Student: The target is thiol:disulfide interchange protein TlpA from Oceanibacterium hippocampi: MAGSIFPAGADGGTPPLSGDMANFNVSAELKPVPDIAFEALDGTTLSLRAFRGKLLLVNFWATWCGPCRQEMPELDALQAEFGSDRFEVLAIGQDIGGMEKVTGFFADYGIRHLRPLNDRRSASGRSLGVFGLPTTLLIDDEGREIGRLVGPAAWHGPAAKALIRHYLDAAVKT

The starting minibinder is: GLTPEERRALRTQWMRDHVRYMVQHLRDAKEDAGPGGDDEQFRRDVARFLAFLRRLFGSPEEEDDYEEARRRFLRAAAELQ

Tutor: All structures and binding effects here are predicted by computer, not measured.

Student: What happens to predicted affinity with binder mutations phenylalanine 49 to histidine and alanine 69 to glycine? Phe49, in helix 2, rests against target Phe131; Ala69, in helix 3, has no lasting target contact.

Tutor: Predicted affinity rises, making this the running best. His49 still touches target Phe131 and hydrogen-bonds to its backbone. A polar ring plausibly suits this exposed loop, though Gly69 could also contribute.

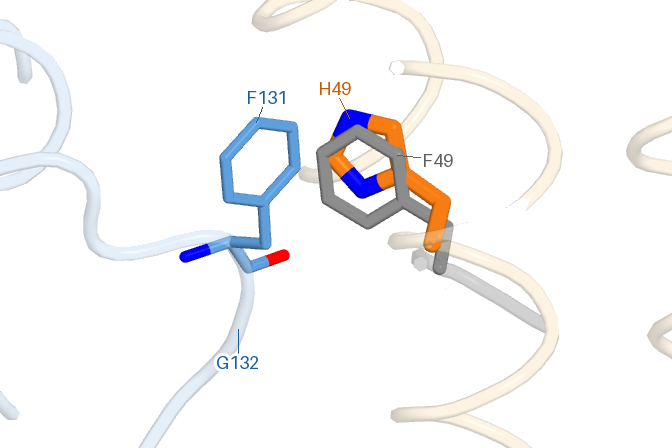
Phenylalanine 49 (gray) to histidine (orange), with target Phe131 and Gly132 (blue). These views use one predicted model apiece and draw its polar contacts as dashes; only those that persist from model to model count as bonds in the text.

Student: Do glycine 36 to aspartate and arginine 55 to methionine leave modelled affinity intact? The binder's loop residue Gly36 has no stable contact; Arg55 touches target Val150 and hydrogen-bonds to its backbone.

Tutor: No, modelled affinity actually increases, and this becomes the running best. Neither new residue holds a contact, but the binder shifts, bringing its Trp14 against target Trp64 and Arg69. The cause of the gain is unclear.

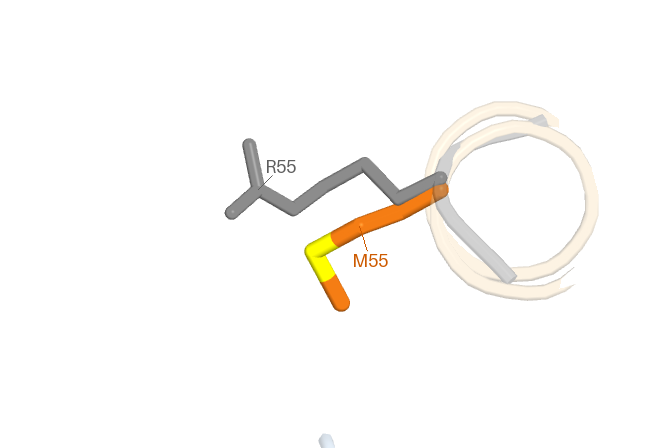
Arginine 55 to methionine, with the old binder overlaid on the new pose.

Student: Do tryptophan 14 to histidine and histidine 25 to aspartate, in helix 1, weaken or strengthen the predicted grip? Trp14 has those contacts; His25 touches target Arg126 and Phe131 and hydrogen-bonds to the target's Val130 backbone.

Tutor: They weaken it greatly, with no reliable pose predicted. Both side chains shrink, probably sacrificing packing.

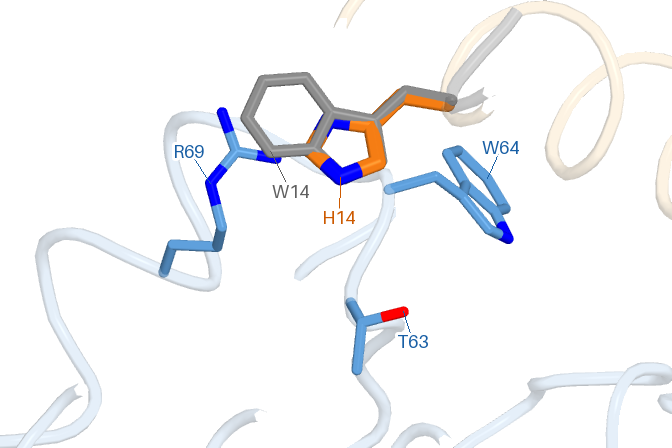
Tryptophan 14 to histidine on the earlier pose, with target Trp64 and Arg69.

Student: Back on the running best, what happens with aspartate 32 to asparagine and histidine 49 to phenylalanine? Asp32 forms a salt bridge with target Arg126; His49 touches target Phe131.

Tutor: Computed affinity falls sharply. Phe49 keeps that contact, but the pose moves and neutral Asn32 loses the bridge. Either mutation could be responsible.

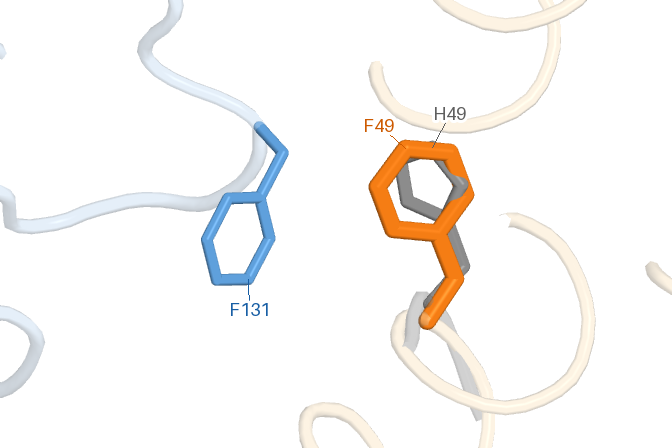
Histidine 49 to phenylalanine, overlaid beside target Phe131.

Student: Does predicted affinity survive glutamine 24 to asparagine and aspartate 28 to methionine? Gln24 grazes target Ile96 and Arg121; Asp28 lies against target Arg126.

Tutor: No, predicted affinity drops. Asn24 hydrogen-bonds to the target's Arg121 backbone, and Met28 meets target Ala123 and Arg126. These added contacts don't explain the loss.

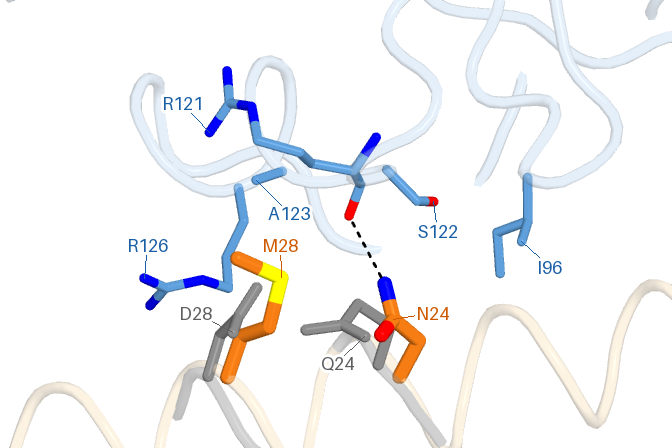
Glutamine 24 to asparagine and aspartate 28 to methionine, with target Arg121, Ala123 and Arg126.

Student: Do histidine 18 to asparagine and aspartate 32 to glutamate loosen or tighten the modelled grip? His18 touches target Trp64; Asp32 pairs with target Arg126.

Tutor: The modelled grip loosens greatly. Glu32 keeps the bridge and Asn18 bonds to the target's Leu133 backbone, but binder positions 14 and 18 both leave target Trp64. Lost ring packing may outweigh new hydrogen bonds.

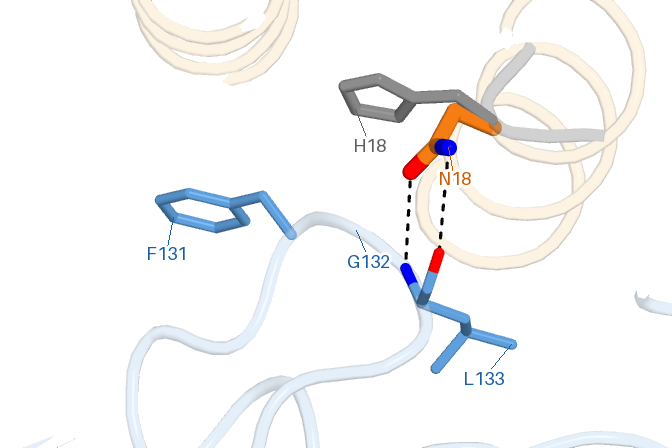
Histidine 18 to asparagine, overlaid beside target Phe131, Gly132 and Leu133.

Student: What happens with aspartate 32 to lysine and aspartate 45 to glutamine? Asp32 has its salt bridge, while Asp45 brushes target Phe131.

Tutor: Expected affinity falls steeply, and no dependable pose emerges. Lysine puts a positive charge near target Arg126, suggesting repulsion, although Gln45 also removes an acid.

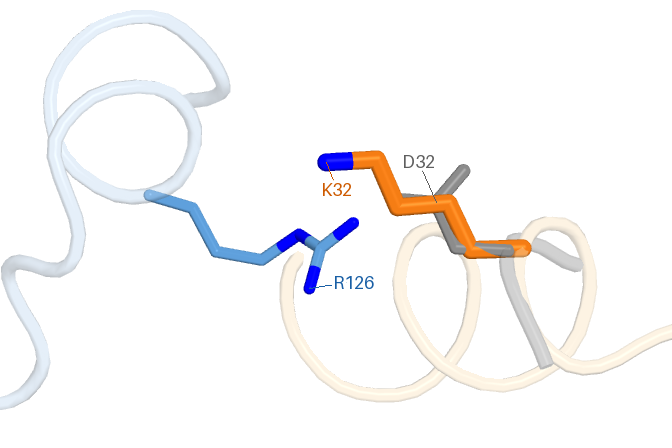
Aspartate 32 to lysine on the earlier pose, with target Arg126.

Student: Do arginine 20 to glutamine and aspartate 32 to arginine preserve computed affinity? Arg20 leans on target Ile96; Asp32 pairs with target Arg126.

Tutor: No, computed affinity drops heavily, and the binder's placement is uncertain. This again fits charge repulsion, though losing Arg20 may matter too.

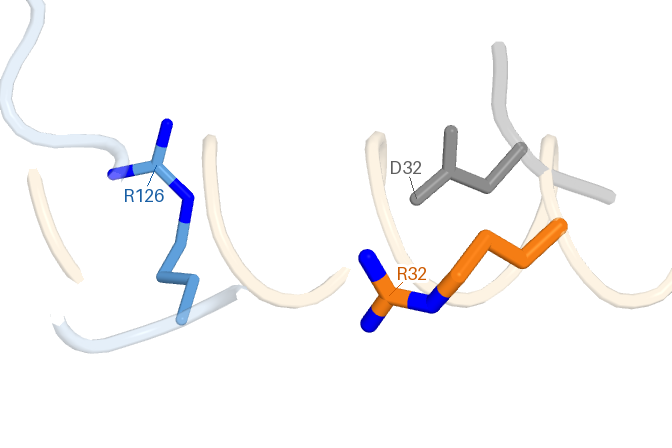
Aspartate 32 to arginine, with target Arg126.

Student: Is the predicted grip weaker or stronger with alanine 29 to threonine and aspartate 32 to alanine? Ala29 just reaches target Arg126, the partner of Asp32.

Tutor: Much weaker, by prediction. Neither new residue holds a contact. The binder shifts and its Asp28 bridges to target Arg126 instead, apparently without compensating.

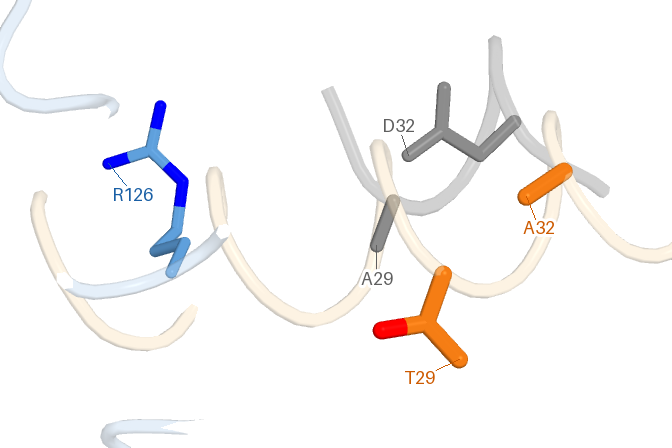
Alanine 29 to threonine and aspartate 32 to alanine, with target Arg126.

Student: What follows from alanine 47 to glutamate and arginine 48 to glycine, in helix 2? Ala47 has no persistent contact; Arg48 lies against target Phe131.

Tutor: Modelled affinity falls a long way. Glu47 finds no partner, and Gly48 scarcely reaches target Phe131. Glycine removes the long side chain covering that ring and may destabilize the helix.

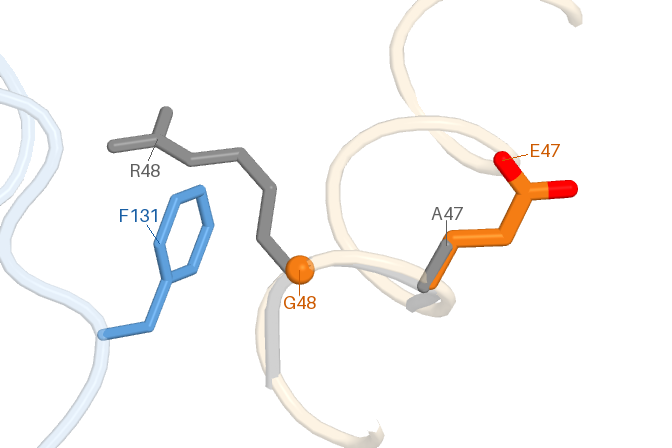
Alanine 47 to glutamate and arginine 48 to glycine, overlaid beside target Phe131.

Student: Is predicted affinity intact after histidine 25 to aspartate and alanine 29 to glutamate? His25 engages target Arg126, Val130 and Phe131; Ala29 skims that arginine.

Tutor: No, it drops drastically, with no convincing pose predicted. Acids near an arginine look attractive, but probably cannot replace the histidine's packing and backbone bond.

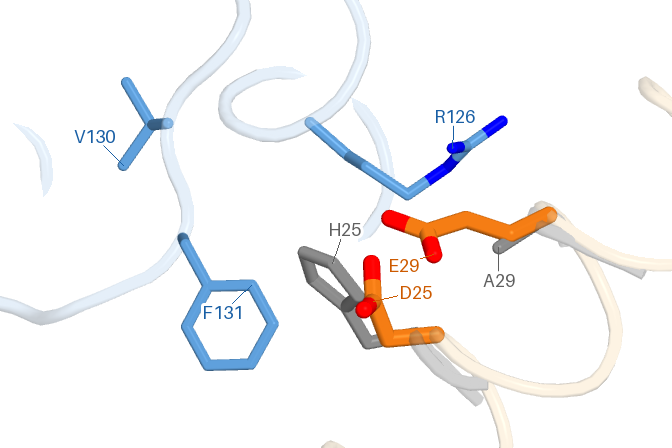
Histidine 25 to aspartate and alanine 29 to glutamate on the earlier pose, with target Arg126, Val130 and Phe131.

Student: Do aspartate 17 to asparagine and phenylalanine 52 to asparagine weaken or strengthen the expected grip? Asp17 touches target Trp64 and bridges to target Lys101; Phe52 nestles against target Trp64, Gly132 and Leu133.

Tutor: The expected grip weakens severely, leaving no trustworthy pose. Small, polar asparagine probably suits that nonpolar patch poorly, and position 17 also loses its charge.

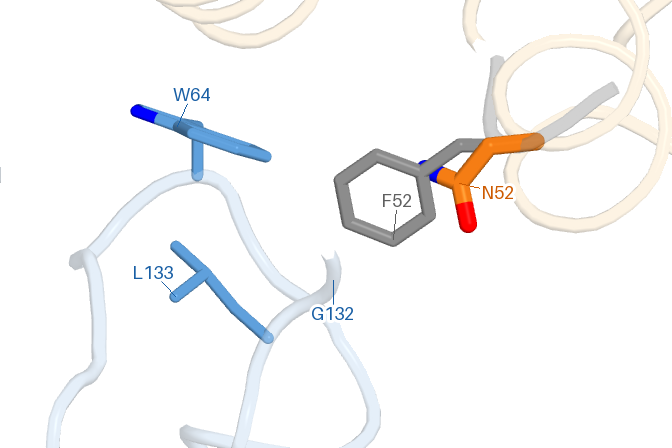
Phenylalanine 52 to asparagine on the earlier pose, with target Trp64, Gly132 and Leu133.

Student: What happens with aspartate 28 to alanine and aspartate 45 to leucine? Asp28 contacts target Arg126; Asp45 grazes target Phe131.

Tutor: Predicted affinity falls sharply. Ala28 makes only glancing contacts and Leu45 none that last, while binder Trp14 and His18 leave target Trp64. Removing two acids may reduce attraction to the target's arginines.

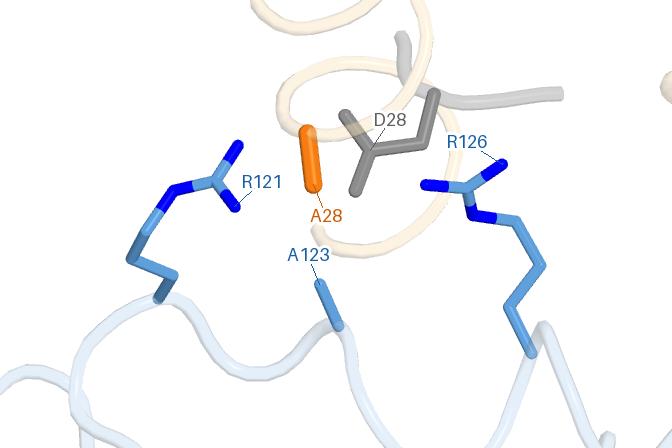
Aspartate 28 to alanine, with target Arg121, Ala123 and Arg126.

Student: Does modelled affinity withstand aspartate 17 to tyrosine and phenylalanine 52 to tyrosine? Both old residues touch target Trp64, with Asp17 also reaching target Lys101, and Phe52 target Gly132 and Leu133.

Tutor: No, modelled affinity plunges, and the pose is unresolved. Burying a hydroxyl at 52 could be costly, as could losing the salt bridge at 17.

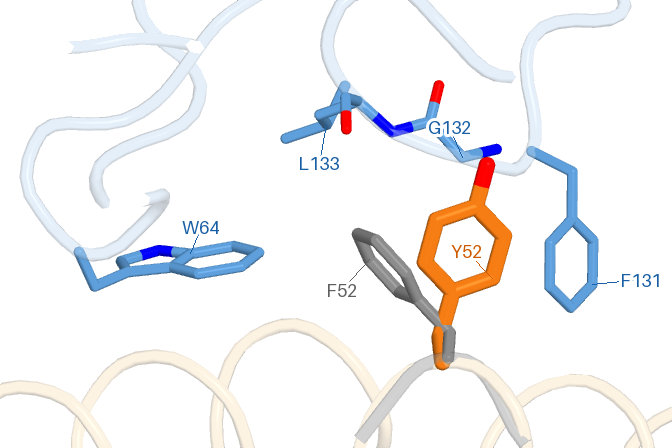
Phenylalanine 52 to tyrosine on the earlier pose, with target Trp64, Gly132 and Leu133.

Student: Do tryptophan 14 to serine and aspartate 17 to tyrosine loosen or tighten the computed grip? Trp14 meets target Trp64 and Arg69; Asp17 meets target Trp64 and Lys101.

Tutor: The computed grip is far looser. In a shifted pose, Tyr17 touches target Trp64 and Ser14 bonds to its backbone, probably too little to replace a large ring and a salt bridge.

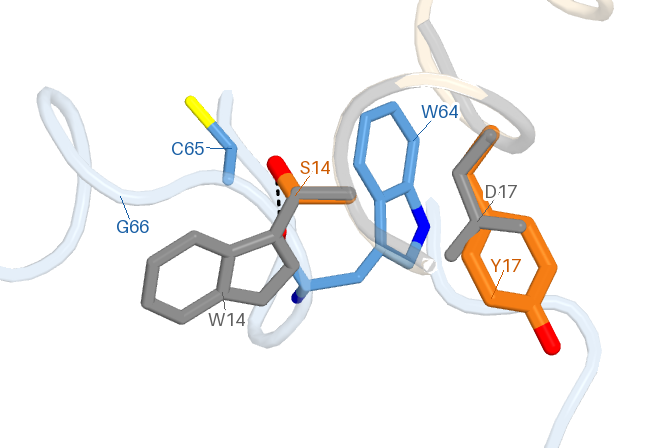
Tryptophan 14 to serine and aspartate 17 to tyrosine, overlaid beside target Trp64, Cys65 and Gly66.

Student: What happens with tryptophan 14 to tyrosine and aspartate 28 to phenylalanine? Trp14 rests on target Trp64 and Arg69, and Asp28 on target Arg126.

Tutor: Predicted affinity rises greatly, giving a new running best. Tyr14 sits against target Cys65 and Pro67 and hydrogen-bonds to the target's Leu133 backbone. Phe28 covers target Ile96 and Arg121. The binder resettles, its Asp32 now pairing with target Arg121 and its Asp45 with target Arg126. The rings may improve the fit while both arginines get acidic partners, but neither mutation can take sole credit.

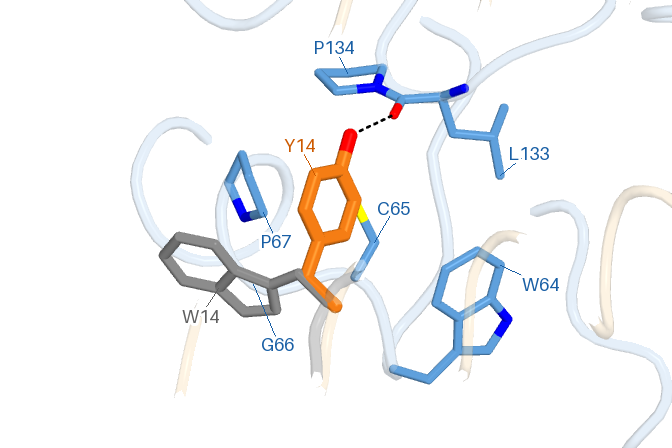
Tryptophan 14 to tyrosine, overlaid beside target Cys65, Pro67 and Leu133.

Student: Do glutamine 41 to tryptophan and phenylalanine 52 to leucine leave that design's expected affinity intact? Gln41 brushes target Arg126; Phe52 now spans target Val130, Phe131, Gly132 and Val150.

Tutor: No, expected affinity drops steeply. Trp41 remains marginal, Leu52 retains only target Phe131, and the pose moves. Leucine is hydrophobic but may lack the breadth this patch needs.

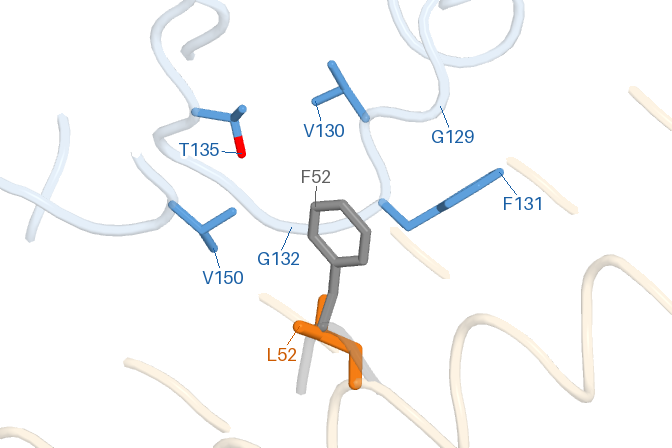
Phenylalanine 52 to leucine, with target Val130, Phe131, Gly132 and Val150.

Student: Do histidine 25 to glutamine and arginine 48 to glycine weaken or strengthen the predicted grip? Both old residues touch target Phe131; His25 also engages target Arg126 and the Val130 backbone.

Tutor: The predicted grip weakens greatly. Gln25 hydrogen-bonds to target Ser122 and Arg126 instead, and Gly48 hardly reaches target Phe131. Uncovering that ring is a likely cost.

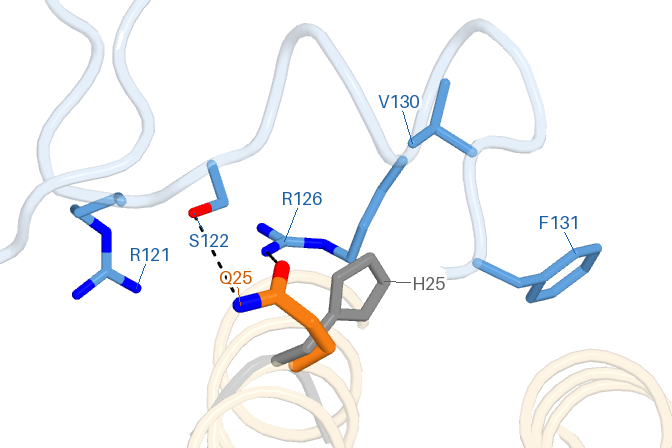
Histidine 25 to glutamine, with target Ser122, Arg126, Val130 and Phe131.

Student: Which design is best overall?

Tutor: The one carrying His49, Gly69, Asp36, Met55, Tyr14 and Phe28, predicted to bind far better than the start: GLTPEERRALRTQYMRDHVRYMVQHLRFAKEDAGPDGDDEQFRRDVARHLAFLRMLFGSPEEEDDYEEGRRRFLRAAAELQ

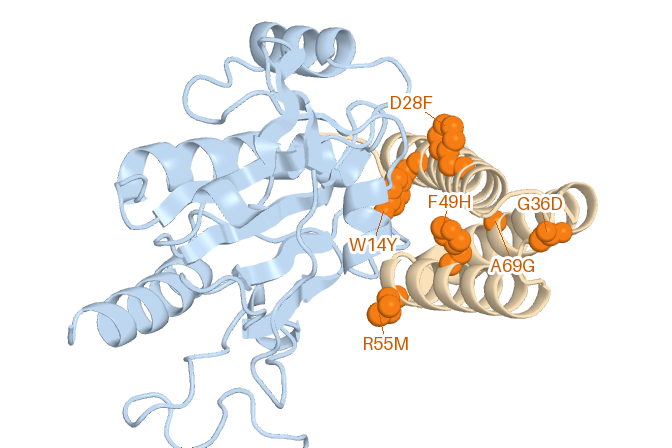
The final complex, with the target pale blue, the binder pale orange and mutated side chains as orange spheres.

Student: What does this target want from a binder?

Tutor: The predictions favor rings that pack against the target's Val130 to Leu133 loop or hydrogen-bond to its backbone. Binder Tyr14, His18, His25 and His49 supply those bonds, while Tyr21, Arg48 and Phe52 add cover, and Asp17, His18 and Tyr21 meet target Trp64. They also favor phenylalanine at 28 against target Ile96, nonpolar Met55 and Leu56 by target Val150, and acids at binder positions 31, 32 and 45 facing target Arg121 and Arg126.

They disfavor positive charge at 32, aspartate or glutamine at 25, glycine at 48, serine or histidine at 14, and replacing Asp17 or Phe52. Because the mutations come in pairs, each single-position preference remains an inference.